A tryptophan sits in the opening loop of this target, a formate dehydrogenase sequence from an Actinomycetota bacterium. That loop and nearby helices form the site for an antibody Fv. All structures and outcomes here are predictions, with no affinity experiments behind them.

Target: MMFWQGFDVDVNVLIMMIQQIEKNVPNHGDVAEKIAGHIESFWAPAMRTQLYNYVSTHRSEFGFEIQQAIDLLHAKAKA

Starting antibody: VH: EVQLQESGTELVKPGASVKISCKASGYLSIFDFMHWVKQRPEQGLEWIGYIVPVFGYAKYNEKFKVKATLTADQSSSTAYMQLNSLTSEDSAVYFCKRVIYYFFNFEYWGQGTTLTVSS VL: DIELTQSPSSLSASLGGKVTITCKASQDINDVLGWYQHKPGKGPRLLIHYASNLQPGIPSRFRGSGSGRDYSFSISNLEGGDIATYYCLQQTRGSTFGGGTKLEIK

Here is the predicted structure of the unmutated complex.
């Protein structure tokens, strides 16, 4: 079973993580897809939920690629 | 097998500072959170805070914001806690805890560092 | 700050028996609660995460339950090796340990 023991991750750390990922993704026209793929593959579910909730209510604080990545992740979660 | 190695027992004078280390085996990633916990036999366990070594980002329990300073050296996979203006109330066992918030969460504890503050 | 009220502060029980420890949070912590075993001279050992999920390698005689603000932990078929102090820990906002429960076995 794959589960968290507790969740005390400051959302600021999650923001720093996603910005670090964006900075390191080569721009071949698929940046948002690569960011979303990384989060889906490597982030624990609770971290994804926390980031989604924050970005959804603070979209103007994030660049276009991060906004698109979050929308892609949310669309996949609804499917 | 040892996943976290803390520095040895410390005997220090009141008013001094001490820096306790916690060295992790392997590489520290953006998913690594190094927590610190204080244990006095009759007061149980108290959370001090954590640092994310890759970002140098620390979050503190408000009670310890003035007493403790958390730092890290990413290249040596080592977290540090400095305790300032030591008093007898700081005499305790201090544990580091490595939590990896990856797809599968992992938690490892150091062996504890005994700090004795005496004149 | 979230407070955890852990009860009782100490327990005495017989080999083969069962004990129950409770932990009440000052506000809803959404099951983000762990149970730890702590023996002198060793680091704490995580037994249960997310209120009810057993850690790998931990026997099923350890059980956790509860939701919201009210959580319980039990040990069945007590063994001598269960002599320890047990703590709950919330991590929804910051981290807060309960006051601990010292278990003795007669």
């Amino acid at each position: 079973m794959m589960f968290w023991q507790g969740f005390d991750v400051d959302v600021n750390v999650l923001i720093m993580m996603i910005q670090q990922i964006e900075k390191n993704v080569p721009n071949h026209g698929d940046v948002a897809e690569k960011i979303a793929g990384h989060i889906e593959s490597f982030w624990a579910p609770a971290m994804r939920t926390q980031l989604y909730n924050y970005v959804s209510t603070h979209r103007s604080e994030f660049g276009f690629e991060i906004q698109q990545a979050i929308d892609l992740l949310h669309a996949k979660a609804k499917a | 097998e040892v996943q976290l190695q803390e520095s040895g027992t410390e005997l220090v004078k009141p008013g001094a500072s001490v820096k306790i280390s916690c060295k992790a085996s392997g590489y520290l990633s953006i998913f690594d959170f190094m927590h610190w916990v204080k244990q006095r036999p009759e007061q149980g366990l108290e959370w001090i805070g954590y640092i994310v070594p890759v970002f140098g980002y620390a979050k503190y329990n408000e009670k310890f914001k003035v007493k403790a300073t958390l730092t890290a050296d990413q290249s040596s996979s080592t977290a540090y806690m400095q305790l300032n203006s030591l008093t007898s109330e700081d005499s305790a066992v201090y544990f580091c805890k490595r939590v990896i918030y990856y797809f599968f969460n992992f938690e490892y504890w150091g062996q504890g560092t005994t700090l004795t503050v005496s004149s | 700050d979230i407070e955890l009220t852990q009860s009782p502060s100490s327990l005495s029980a017989s080999l083969g028996g069962k004990v129950t420890i409770t932990c009440k949070a000052s506000q809803d912590i959404n099951d983000v609660l762990g149970w730890y075993q702590h023996k002198p001279g060793k680091g704490p050992r995580l037994l249960i995460h997310y209120a009810s999920n057993l850690q790998p390698g931990i026997p099923s005689r350890f059980r956790g339950s509860g939701s919201g603000r009210d959580y319980s932990f039990s040990i069945s078929n007590l063994e001598g090796g269960d002599i320890a102090t047990y703590y709950c820990l919330q991590q929804t906002r910051g981290s807060t340990f309960g006051g601990g429960t010292k278990l003795e076995i007669k």

Numbering runs sequentially along each chain. Antibody residues are marked VH or VL, and unmarked residues are the target's. Each design is compared with the working design, the best so far.

Problem: VH N105 touches W4, and VL H49 lies against F3, W4 and Q5. What does VH N105V with VL H49V do?

Solution: The design is predicted to bind more weakly, so the starting antibody stays. No reliable pose emerges, leaving the cause unclear.

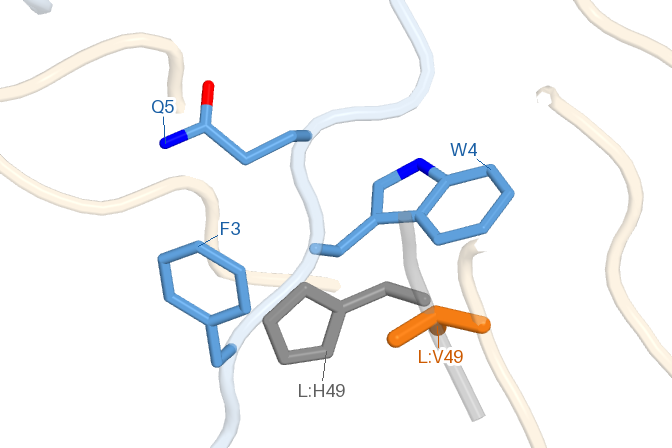
VL H49V beside F3, W4 and Q5, with the old side chain gray, the new orange and the target blue. The close-ups each come from a single predicted structure, whose polar contacts are dashed; a bond that most other predictions lack is treated as absent in the text.

Problem: VH Y102 rests on F42, and VH F103 makes a backbone-to-backbone hydrogen bond with it. How does VH Y102D/F103T fare?

Solution: Predicted to bind far more tightly, this becomes the working design. VH T103 keeps the bond and adds packing against F42, while VH D102 only grazes F42, W43 and A44. VH K59 moves its salt bridge from D8 to D10. Smaller side chains may let CDR-H3 settle better.

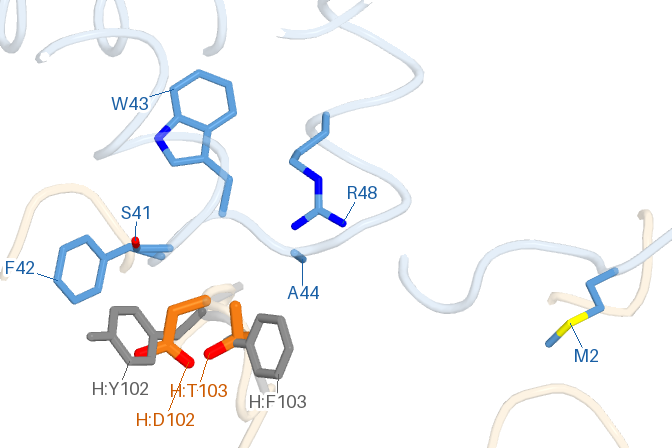
VH Y102D/F103T near F42, W43 and A44.

Problem: VH Y101 touches G6, F7, V9, A44 and M47 and hydrogen-bonds to the F7 backbone. VH I100 and VH F104 lack steady contacts. What about VH I100N/Y101L/F104P?

Solution: Tighter binding is predicted, and all three mutations join the working design. The pose shifts: VH L101 meets Q5, M17 and M47, VH P104 lies against F3 and W4, and the backbones of VH N100 and VH P104 hydrogen-bond to Q5. The reshaped loop probably suits glutamine's polar amide.

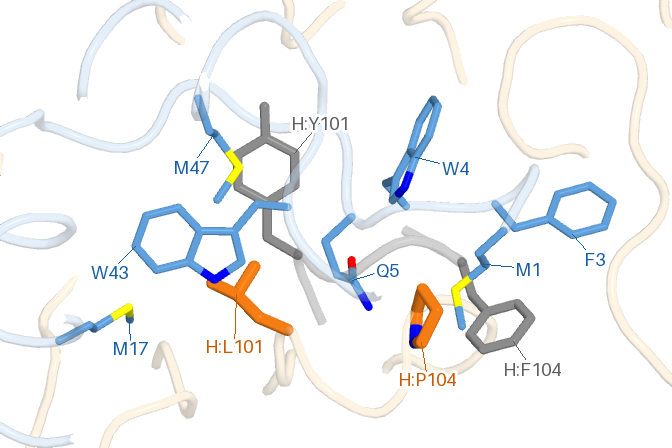
VH Y101L/F104P among F3, W4, Q5, M17 and M47.

Problem: VH G56 has no steady contact, and the VH F106 backbone hydrogen-bonds to Q5. What follows from VH G56D/F106P?

Solution: It is predicted to bind more weakly and is dropped. VH D56 finds no partner, VH P106 only brushes Q5, and VH T103 loses its Q5 bond. Proline lacks a backbone NH, which may matter here.

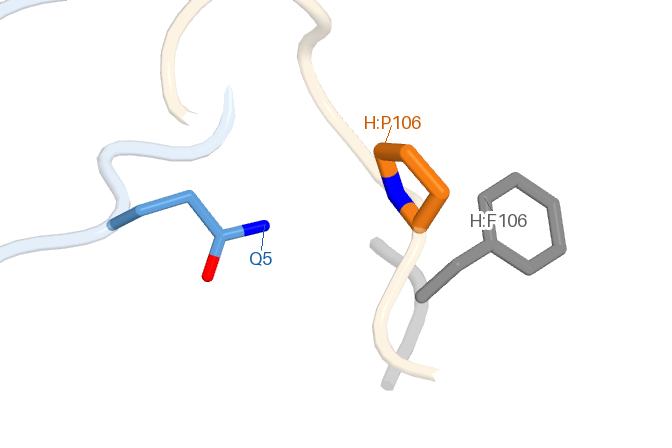
VH F106P beside Q5.

Problem: VH F31 touches M17, I21 and H38, while VH P104 meets F3, W4 and Q5. How does VH F31W/P104S compare?

Solution: Predicted binding is weaker, so the working design stands. VH W31 keeps those neighbors and adds W4, but VH S104 disengages and VH L101 loses Q5, M17 and M47. Proline's rigidity may have been holding the loop.

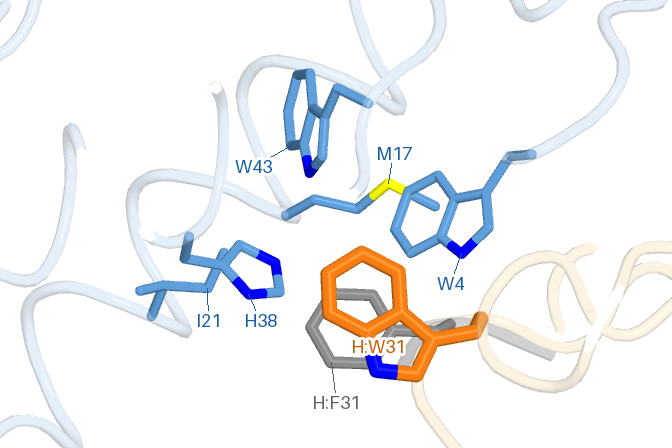
VH F31W near W4, M17, I21 and H38.

Problem: VH Y50 touches F7 and hydrogen-bonds to the D10 backbone, while VH L101 meets Q5, M17 and M47. What does VH Y50T/L101M do?

Solution: This pair is rejected, being predicted to bind far more weakly. The pose shifts, and VH M101 reaches F3, M17, W43 and M47. VH T50, probably too short, makes no steady contact, and VH F33 and VH H35 lose F7.

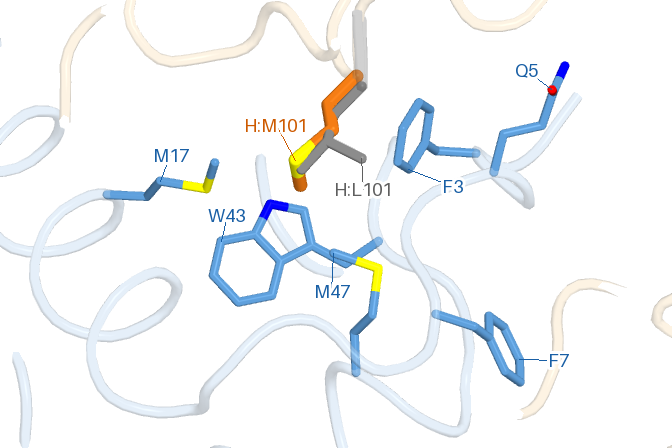
VH L101M near F3, M17, W43 and M47.

Problem: VH I30 touches Q20, VH F31 meets M17, I21 and H38, and the VL G94 backbone hydrogen-bonds to D8. What about VH I30V/F31V with VL G94Y?

Solution: Far weaker binding is predicted, and none is kept. The Q20 and D8 contacts survive, but VH V31 reaches only M17, and VH F33 loses F7 and V13. Valine may be too small for this helical patch.

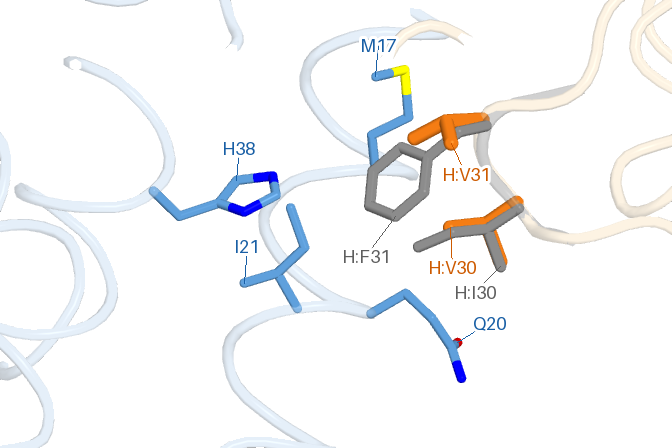
VH I30V/F31V facing M17, Q20, I21 and H38.

Problem: VH F31 meets M17, I21 and H38, VH D102 grazes H38 and F42, and VH F106 hydrogen-bonds to Q5. How does VH F31R/D102N/F106D fare?

Solution: It is predicted to bind far more weakly and is discarded. VH R31 turns to F42, bonding to its backbone, VH N102 grazes F42, and VH D106 loses Q5. Charges may be poor substitutes for the two nonpolar rings.

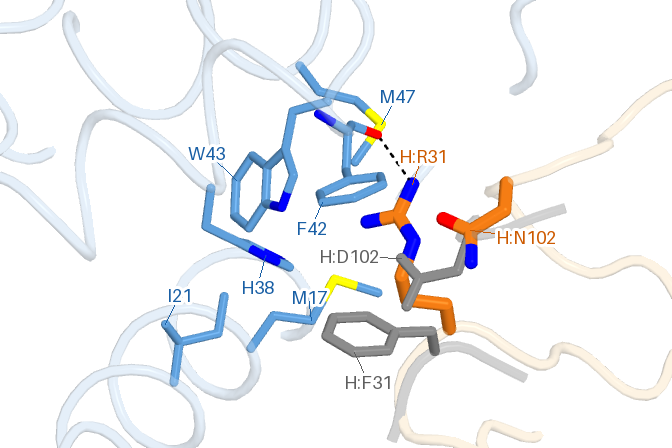
VH F31R/D102N near M17, I21, H38 and F42.

Problem: VH V52 touches V13, and VH N105 brushes F3 and Q5. What comes of VH V52I/N105V?

Solution: Though modest, these mutations are predicted to bind far more weakly and are left behind. VH I52 keeps V13, and VH V105 grazes M2. Hydrogen bonds from VH Y50 to D10 and VH Y57 to N12 vanish, perhaps because isoleucine crowds its neighbors.

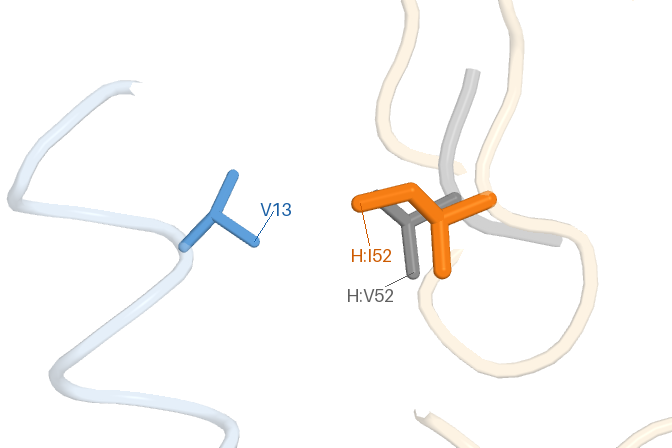
VH V52I beside V13.

Problem: The VH N100 backbone hydrogen-bonds to Q5, and VH D102 grazes H38 and F42. What does VH N100H/D102W do?

Solution: Predicted binding is about the same, so the working design stays. VH W102 nestles against H38, F42, W43 and M47, while VH H100 loses Q5. Gain and loss may cancel.

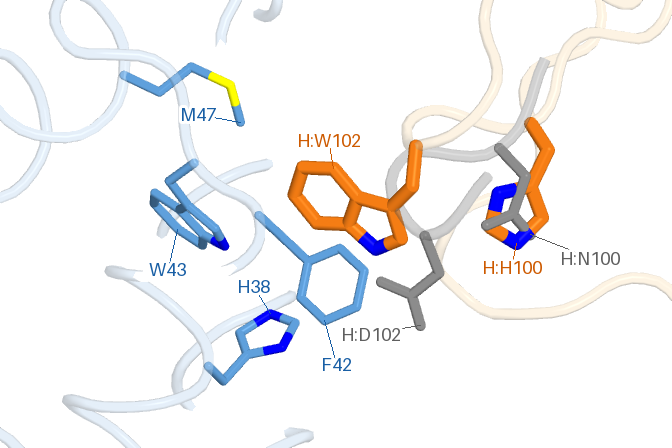
VH N100H/D102W with H38, F42, W43 and M47.

Problem: VH V99 touches Q5 and F7, and VH N100 hydrogen-bonds to Q5. How does VH V99D/N100F compare?

Solution: The design is set aside, as it is predicted to bind far more weakly. VH D99 keeps Q5 but loses F7, and VH F100 has no steady contact. A carboxylate probably sits poorly beside F7's nonpolar ring.

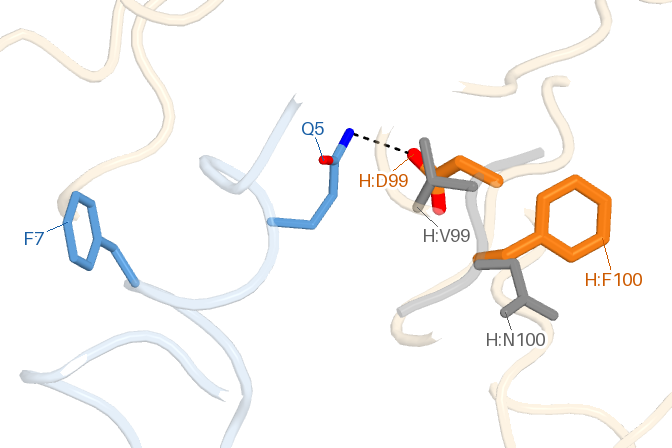
VH V99D/N100F near Q5 and F7.

Problem: VH D102 grazes H38 and F42, VL Y50 touches G6, and VL N53 touches F3. What about VH D102E with VL Y50L/N53S?

Solution: Little change in binding is predicted, and nothing carries forward. VH E102 reaches H38 and F42, VL L50 meets M2, F3 and W4, and VL S53 skims M2. VH F33 loses F7 and V13, possibly offsetting the gains.

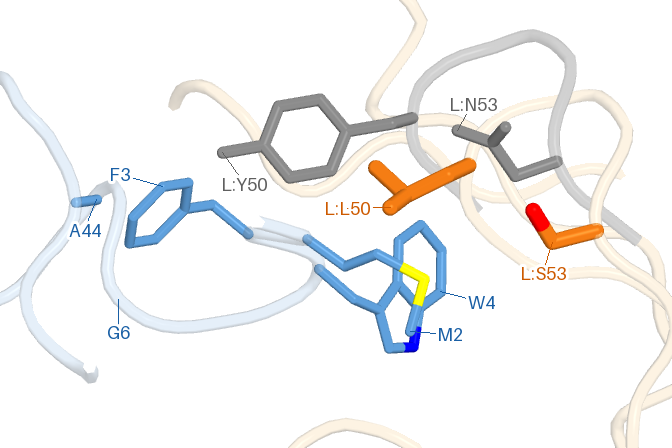
VL Y50L/N53S near M2, F3, W4 and G6.

Problem: VH Y50 engages F7 and D10, while VH F55 lies across M16, M17 and Q20. What follows from VH Y50R/F55W?

Solution: It is predicted to bind far more weakly and is dropped. Without a dependable pose, a poor fit of the new charge or larger ring is only a guess.

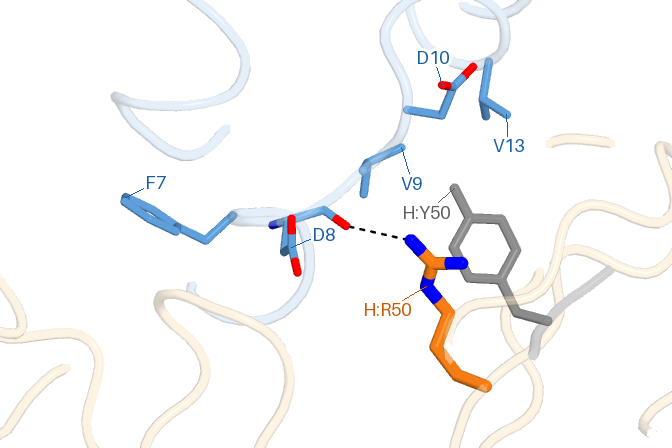
VH Y50R near F7, D8, V9, D10 and V13.

Problem: VH N100, VH T103 and VH P104 all make backbone hydrogen bonds to Q5, and the proline also touches F3 and W4. How does VH N100G/T103F/P104N fare?

Solution: Weaker binding is predicted, so the working design holds. All three bonds disappear, as does that of VH F106, and VH N104 merely brushes M2. Adding glycine and removing proline probably loosens the loop.

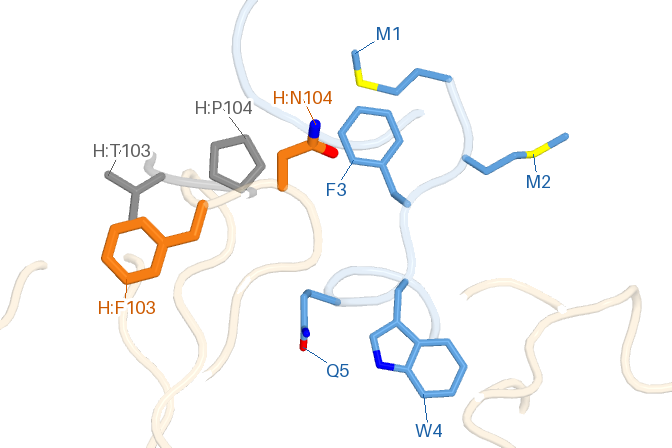
VH T103F/P104N near M2, F3, W4 and Q5.

Problem: VH F55 covers M16, M17 and Q20. VH Y57 touches V13 and M16 and hydrogen-bonds to D10 and N12. What does VH F55Y/Y57V do?

Solution: Predicted to bind far more weakly, this design is not kept. Its pose is uncertain, but valine cannot make tyrosine's side-chain hydrogen bonds, a plausible cost.

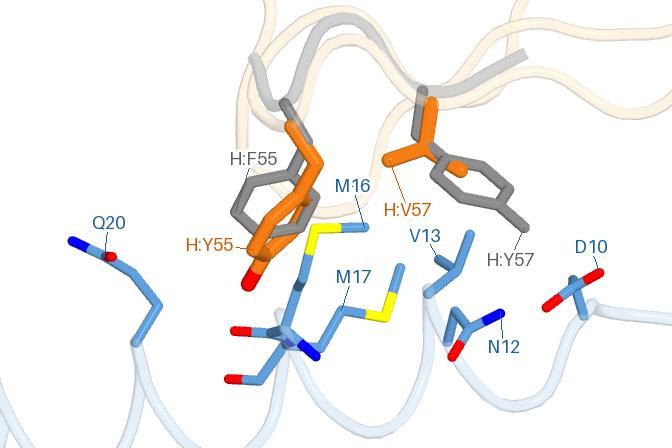
VH F55Y/Y57V, laid onto the earlier design's pose, near D10, N12, M16 and Q20.

Problem: VH F31 meets M17, I21 and H38, VH N105 brushes F3 and Q5, and VL G94 hydrogen-bonds to D8. What about VH F31M/N105D with VL G94E?

Solution: It is predicted to bind far more weakly and is rejected. VH M31 retains only M17, VH D105 has no steady contact, and VL E94 scarcely reaches D8. Lost packing and repulsion between the two acids may both contribute.

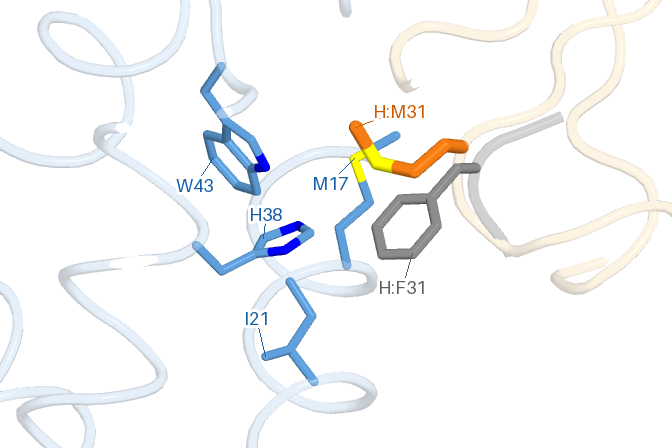
VH F31M near M17, I21 and H38.

The best design overall carries VH I100N/Y101L/Y102D/F103T/F104P. It is predicted to bind far more tightly than the start, with moderate confidence in its interface.

Final antibody: VH: EVQLQESGTELVKPGASVKISCKASGYLSIFDFMHWVKQRPEQGLEWIGYIVPVFGYAKYNEKFKVKATLTADQSSSTAYMQLNSLTSEDSAVYFCKRVNLDTPNFEYWGQGTTLTVSS VL: DIELTQSPSSLSASLGGKVTITCKASQDINDVLGWYQHKPGKGPRLLIHYASNLQPGIPSRFRGSGSGRDYSFSISNLEGGDIATYYCLQQTRGSTFGGGTKLEIK

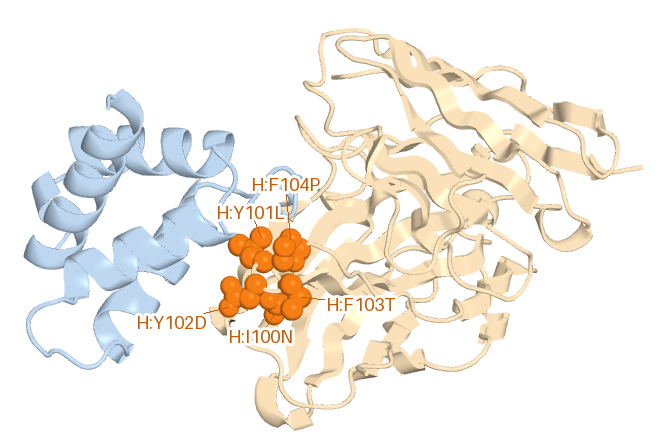
The final complex, with the target pale blue, the antibody pale orange and changed side chains as orange spheres.

Because mutations came in groups, single-position lessons are inferences. The predictions favor a CDR-H3 that offers backbone hydrogen bonds to Q5, with leucine at VH 101 against M17 and M47, threonine at VH 103 and proline at VH 104 against F3 and W4. VH 102 appears tolerant of acids or tryptophan.

They also favor nonpolar cover for F7 and the helical face, from VH F31, VH F33, VH V52, VH F55 and VH V99. Tyrosines at VH 50 and VH 57 add hydrogen bonds around D10 and N12, while VL Q91 and VL G94 hold D8 through their backbones. The predictions argue against shrinking the aromatics of CDR-H1 and CDR-H2, placing charges beside F7, putting an acid next to D8, or disturbing the loop around Q5.